# Fitting a nanobody to a DUF982 protein

How does a binder cover a surface that is both greasy and polar? This site, on a DUF982 domain-containing protein from a Rhizobium species, mixes aliphatic and aromatic side chains with polar and positively charged ones, across helices and a loop. Burying hydrophobic groups generally pays, while burying polar groups without partners costs.

Target sequence: MDMWKPPVIIIGTESGAMFTIADSRAAIDFLLMRWTGKLSPAYQTAIYVCGRSIADQKETAAAQEAFLAVLSDAEIAFDFLQ

Starting nanobody (VHH): EVQLVESGGGLVQAGGSLRLSCAASGFQMGNYIVTWYRQAPGKEREWVAAIQGMRRFGYADSVKGRFTISRDNSKNTVYLQMNSLKPEDTAVYYCNVAGYTPDDGLIYYWGQGTQVTVSS

Predicted starting complex, target first:
């Protein structure tokens, strides 16, 4: 499992819960199980890029970037751990 | 044997309506993201509308208020209702299904497209 360096922490969820996203699998789980925003091109791109990153065990920087674009598009606050 | 088949395109006058269908066979759309794209000659493909589940959806600004995406799970089909059509809506409309499952990995399928032509 290719870890993101650094991991991302999602801060600005509506529930107030925080989520640590350390790899593409955690990102996909968040998008499928926790995402409550509107669908967008960024959302679909993140599913595709993160899914491909898991299958190929590479392109982790592209996967993280695609995921962060979803958070930015939805104006959800996040930070990097360490 | 996985297929996505778009239908419902055709020629319509400006101001008219069409309903596009995207029917899946060989798999269940379930909770996957189903997206309509369109491409006019000489232009890049444009994201139009998407649906996931029964209540998650999004629309491009150019179609908001005129187009409505919906689904019928019993028919394994997603629809795009297009009202108040304009000549600039003329394009081939494509359906895409995207998702991920632990068992199957990445799900990513395209249909062949259906032509929509809006005349003045």
């Amino acid at each position: 499992m290719d870890m993101w360096k650094p991991p991302v922490i999602i801060i600005g969820t509506e529930s107030g819960a925080m989520f640590t996203i350390a790899d593409s699998r955690a990102a996909i789980d968040f998008l499928l199980m926790r995402w409550t925003g509107k669908l967008s091109p960024a959302y679909q791109t993140a599913i595709y890029v993160c899914g491909r990153s898991i299958a190929d065990q590479k392109e982790t920087a592209a996967a993280q970037e695609a995921f962060l674009a979803v958070l930015s598009d939805a104006e959800i606050a996040f930070d990097f751990l360490q | 044997e996985v297929q996505l088949v778009e239908s419902g395109g055709g020629l319509v006058q400006a101001g008219g309506s069409l309903r596009l269908s995207c029917a899946a066979s060989g798999f269940q759309m379930g909770n996957y993201i189903v997206t309509w794209y369109r491409q006019a000659p000489g232009k890049e493909r444009e994201w139009v509308a998407a649906i996931q589940g029964m209540r998650r959806f999004g629309y491009a600004d150019s179609v908001k208020g005129r187009f409505t995406i919906s689904r019928d799970n019993s028919k394994n089909t997603v629809y795009l209702q297009m009202n108040s059509l304009k000549p600039e809506d003329t394009a081939v409309y494509y359906c895409n299904v995207a998702g991920y499952t632990p068992d199957d990995g990445l799900i990513y399928y395209w249909g062949q497209g259906t032509q929509v032509t809006v005349s003045s």

Residues are numbered sequentially along each chain, without an antibody numbering scheme. All structures and outcomes here were computed, and none was confirmed by experiment. Each variant was built on, and compared with, the best design so far: the incumbent.

## 1. R56L

In the binder's CDR2, R56 lay against target W35 and L39 and hydrogen-bonded to the W35 backbone. Carrying R56L, the binder was predicted to bind far worse than the starting design. No reliable pose emerged. Leucine's side chain cannot make that hydrogen bond, which may have mattered in this background.

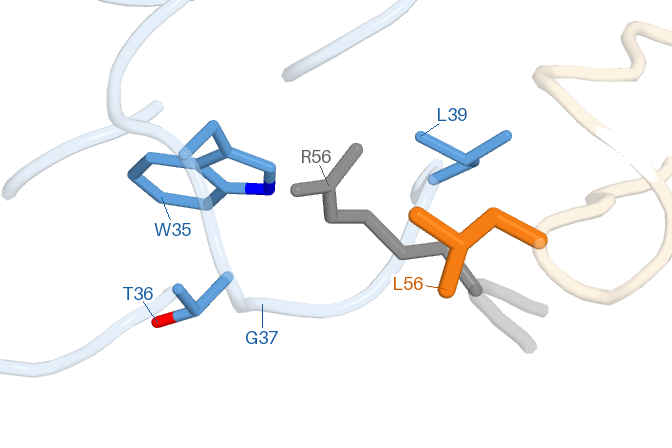
R56L beside target W35, G37 and L39, with the old side chain gray, the new one orange and target residues blue. The close-ups each come from a single predicted structure, whose polar contacts are dashed; the text counts only contacts that most of the models share.

## 2. Y108D

Y108, in CDR3, rested on target Y48. The way I read the prediction, Y108D was a gain for binding, and it became the incumbent.

Aspartate still touched Y48. Binder W47 gained a hydrogen bond to target Q44, and R56 one to target Y43, while binder N96 lost its bond to Q44. The smaller side chain may have let the interface settle differently.

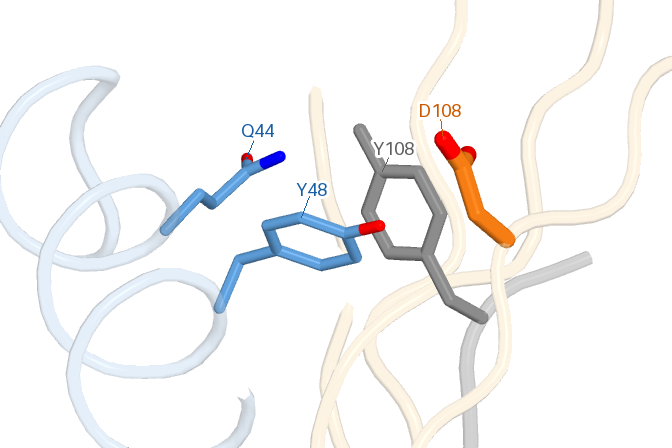
Y108D with target Q44 and Y48.

## 3. Y100H

CDR3's Y100 covered target I28, G51 and I54. Y100H in the binder greatly weakened predicted binding and left no trustworthy pose. Histidine is aromatic but smaller and more polar, probably a poor match for this nonpolar patch.

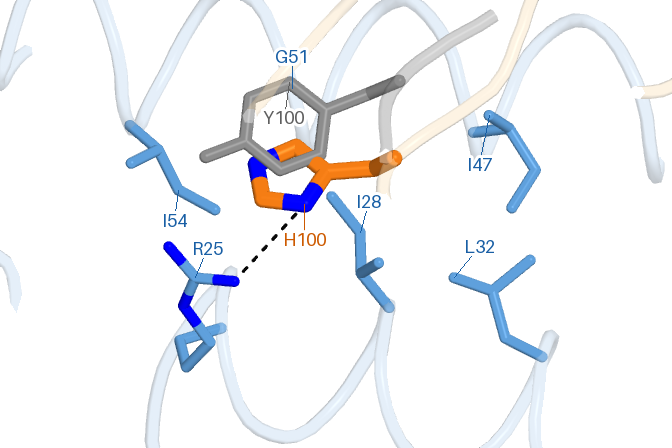
Y100H near target I28, G51 and I54.

## 4. Y100G

Y100G removed the side chain covering that same patch. What happened to modelled binding was that it fell steeply. Glycine made no lasting contact. Binder P102 reached target I54 and binder D103 formed a salt bridge with target R25, but these apparently could not replace the ring.

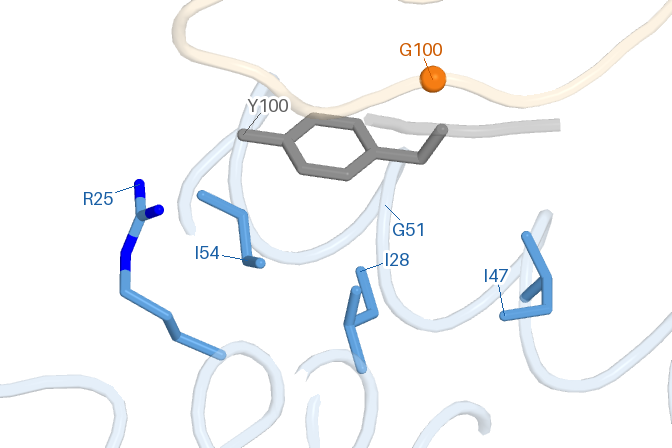
Y100G with target R25, I28, G51 and I54.

## 5. G99N

G99, in CDR3, only grazed target I47. With G99N, the binder was expected to bind far worse than the incumbent. Asparagine brushed target L32 and I47, while binder Q52 and R56 both lost their hydrogen bonds to target Y43. A side chain here may have crowded the fit or altered the loop.

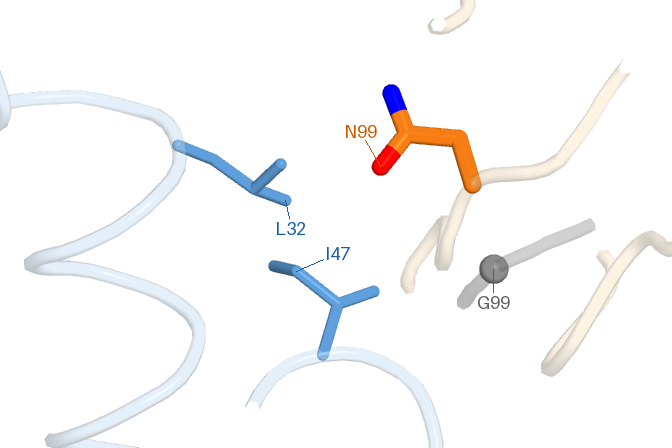
G99N beside target L32 and I47.

## 6. Q52L

CDR2's Q52 touched target L39 and Y43 and hydrogen-bonded to the latter. As I see it, Q52L was a predicted loss for binding. Leucine kept both contacts but gave up the bond, suggesting that the amide mattered. New bonds from binder Y37 and N96 to target Q44 did not compensate.

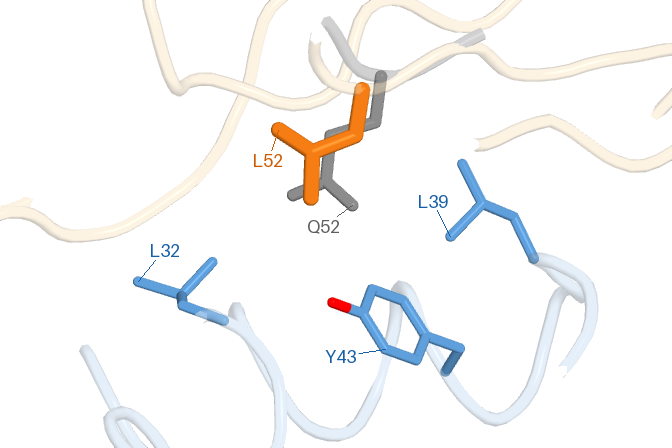
Q52L with target L32, L39 and Y43.

## 7. I33M

I33, in CDR1, sat against target Y43, Q44 and I47. I33M weakened computed binding. Methionine reached target L39 but left I47, and binder R56 lost its bond to Y43. The compact, branched isoleucine probably fitted better than a flexible chain.

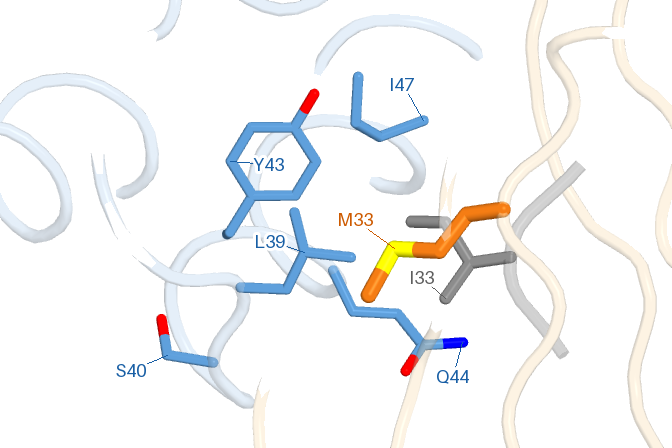
I33M among target L39, Y43, Q44 and I47.

## 8. R56L

On the Y108D incumbent, binder R56 touched target W35 and L39 and hydrogen-bonded to Y43 and the W35 backbone. With R56L, predicted binding went up, making Y108D/R56L the incumbent.

Leucine nestled against target W35, K38, L39 and Y43, and binder I33 gained contact with L39. Replacing a positive charge near K38 with hydrophobic surface plausibly helped. Yet the same change had fared far worse without Y108D. The contacts do not explain that dependence, but it shows that a change must be judged in its background.

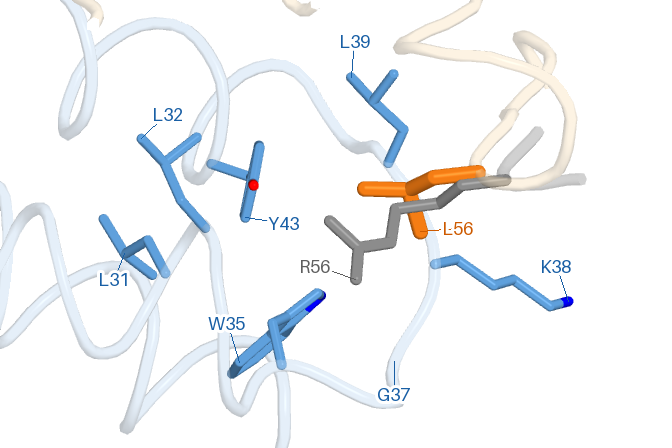
R56L among target W35, K38, L39 and Y43.

## 9. Y100L

Binder Y100 still spanned target I28, G51 and I54. Carrying Y100L, the binder was severely impaired in predicted binding. Leucine retained I28 and G51 but missed I54, and binder Y37 and W47 lost their hydrogen bonds to target Q44. Hydrophobicity alone seemed insufficient without tyrosine's reach or flat shape.

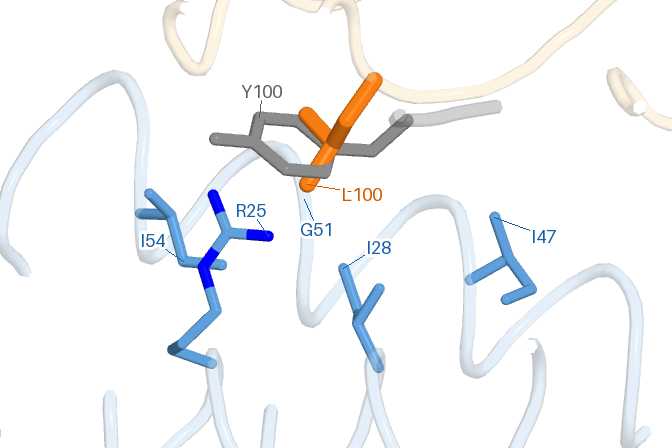
Y100L with target I28, G51 and I54.

## 10. G53P

CDR2's G53 had no persistent contact with the target. To my eye, G53P was a large loss for modelled binding. No dependable pose resulted. Proline restricts the backbone, so it may have distorted the loop carrying binder Q52 and L56.

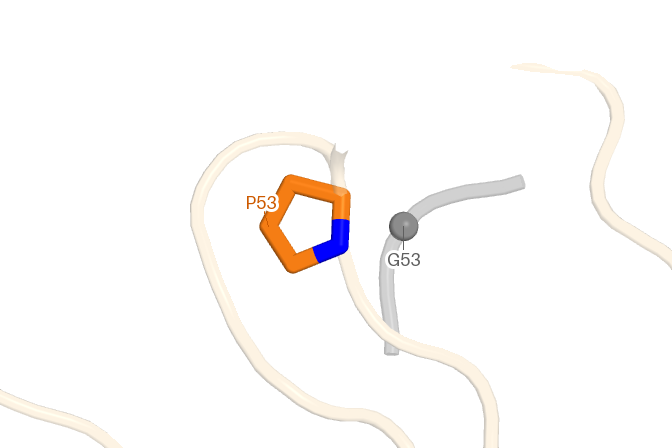
G53P, with no target residue close enough to draw.

## 11. Y100E

Y100E swapped the binder's ring over target I28, G51 and I54 for a carboxylate. The change sharply weakened predicted binding, with no credible pose. A charge would probably be costly to bury on that patch.

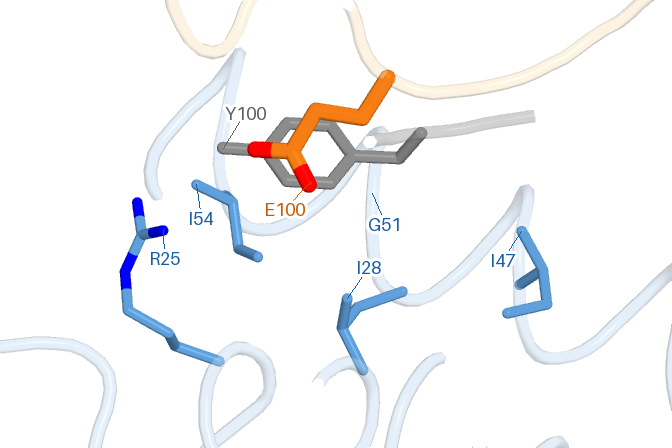
Y100E laid onto the earlier design's pose, near target I28, G51 and I54.

## 12. F57I

F57, in CDR2, made a backbone-to-backbone hydrogen bond with target L39. Under F57I, computed binding dropped a long way. That bond survived, but neighboring L56 lost contact with target K38 and Y43. Isoleucine's branching close to the backbone may have displaced its neighbor.

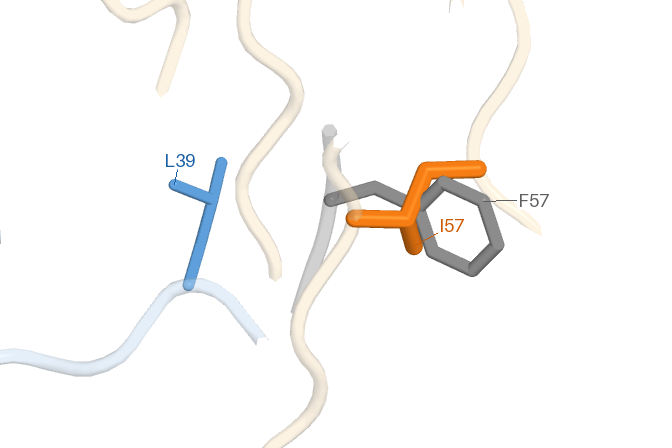
F57I beside target L39.

## 13. L56I

Binder L56 touched target W35, K38, L39 and Y43. Carrying L56I, the binder was predicted to bind less well. Isoleucine held no consistent contact, and binder R55 and F57 leaned on L39 instead. Since the two residues are isomers, shape was the likely cause.

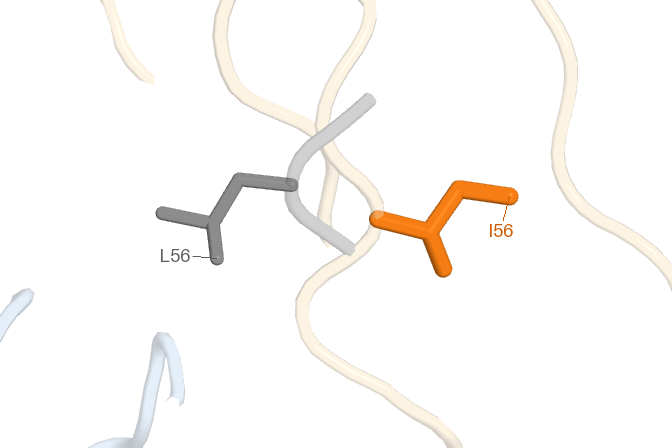
L56I, with the old binder laid onto the new pose and no target residue close enough to draw.

## 14. L56Y

L56Y put an aromatic ring where the binder's leucine met target W35, K38, L39 and Y43. I read it as a heavy loss for predicted binding. No convincing pose formed, perhaps because the rigid ring could not fit a space that had accepted leucine and flexible arginine.

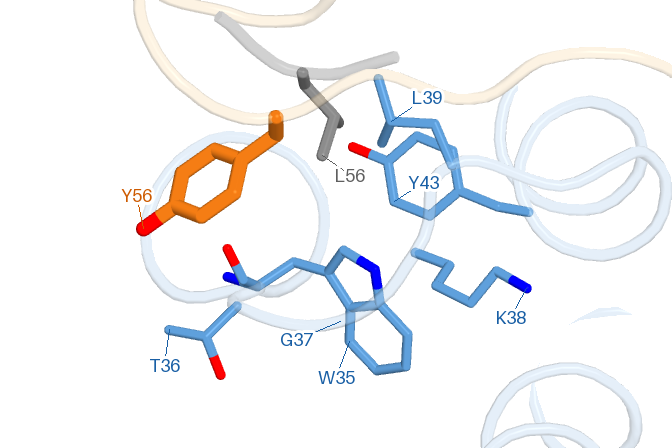
L56Y with target W35, K38, L39 and Y43.

## 15. N31P

CDR1's N31 lightly brushed target L32. N31P weakened modelled binding. Proline made no stable contact, but so small a loss explains little; a backbone constraint on CDR1 is one possibility.

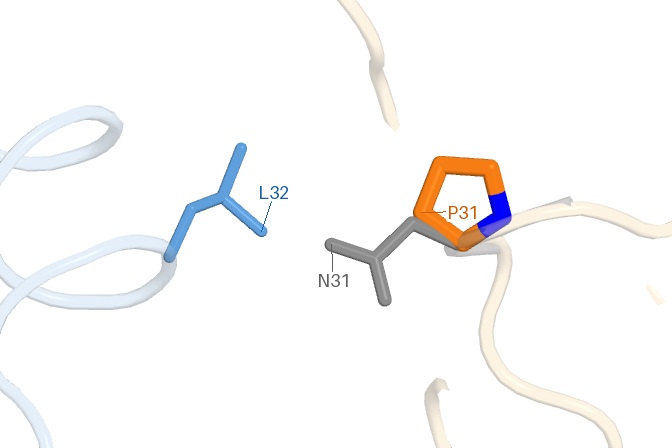
N31P near target L32.

## 16. F57D

Binder F57 still met target L39 through its backbone. With F57D, predicted binding stayed about level, and the incumbent remained.

Aspartate kept the backbone bond and added a salt bridge to target K38, while binder L56 lost contact with W35 and K38. Gains and losses may have cancelled. The ring itself appeared dispensable, which fits a branching problem in F57I.

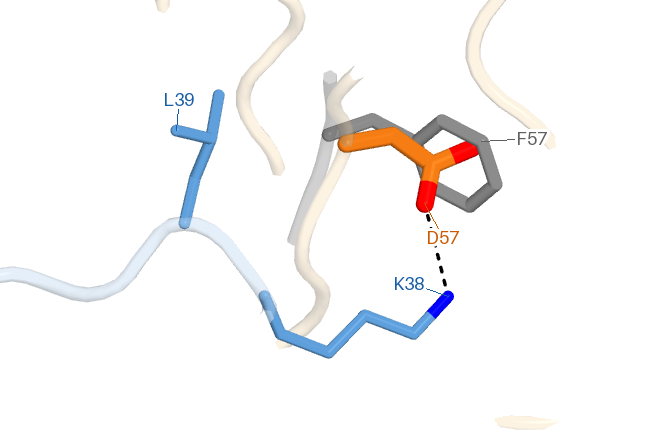
F57D with target K38 and L39.

## 17. Y100D

Y100D replaced the binder's tyrosine on target I28, G51 and I54 with a short acid. Carrying it, the binder was expected to bind far worse, and no pose was reliable. Like glutamate, aspartate probably brought charge where broad nonpolar coverage was needed.

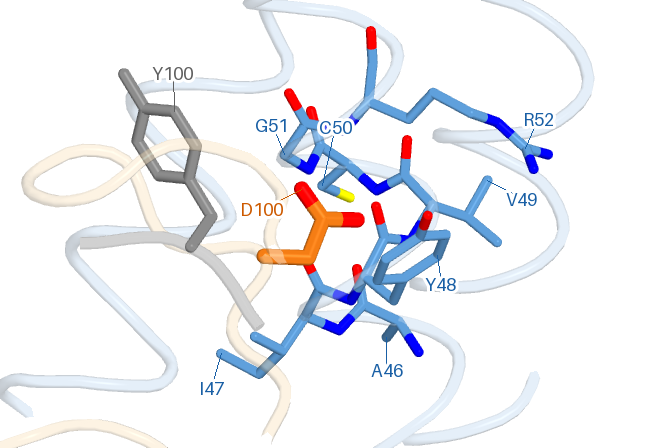
Y100D laid onto the earlier design's pose, near target I47, Y48, G51 and R52.

## What this target wants

The best design overall was Y108D/R56L, with a confidently modelled interface and predicted binding far better than the start.

Final sequence: EVQLVESGGGLVQAGGSLRLSCAASGFQMGNYIVTWYRQAPGKEREWVAAIQGMRLFGYADSVKGRFTISRDNSKNTVYLQMNSLKPEDTAVYYCNVAGYTPDDGLIDYWGQGTQVTVSS

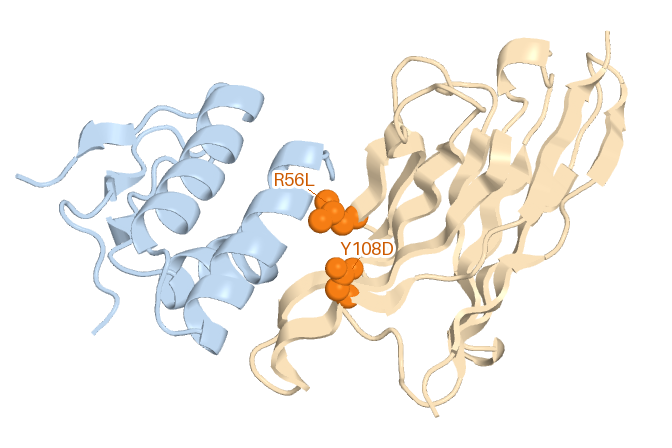
The final complex, with the target pale blue, the binder pale orange and the changed side chains as orange spheres.

The predictions favor a large aromatic side chain at binder position 100, covering target I28, G51 and I54; every smaller or charged replacement for tyrosine fared far worse. At the target's loop, they favor leucine at binder position 56 against W35, K38, L39 and Y43, but only alongside aspartate at 108, which touches target Y48.

Between those sites, the predictions favor binder I33 for compact packing and Q52 for its hydrogen bond to target Y43. Binder T35, Y37 and W47 hydrogen-bond to target Q44, and L106 covers target Y48, G51 and R52, though these binder positions were never varied. Position 57 bonds to target L39 through its backbone and accepted phenylalanine or aspartate.

The predictions argue against isoleucine at binder positions 56 and 57, tyrosine at 56, proline at 31 or 53, and asparagine at 99. They favor keeping the glycines at 53 and 99, despite how little either touches the target.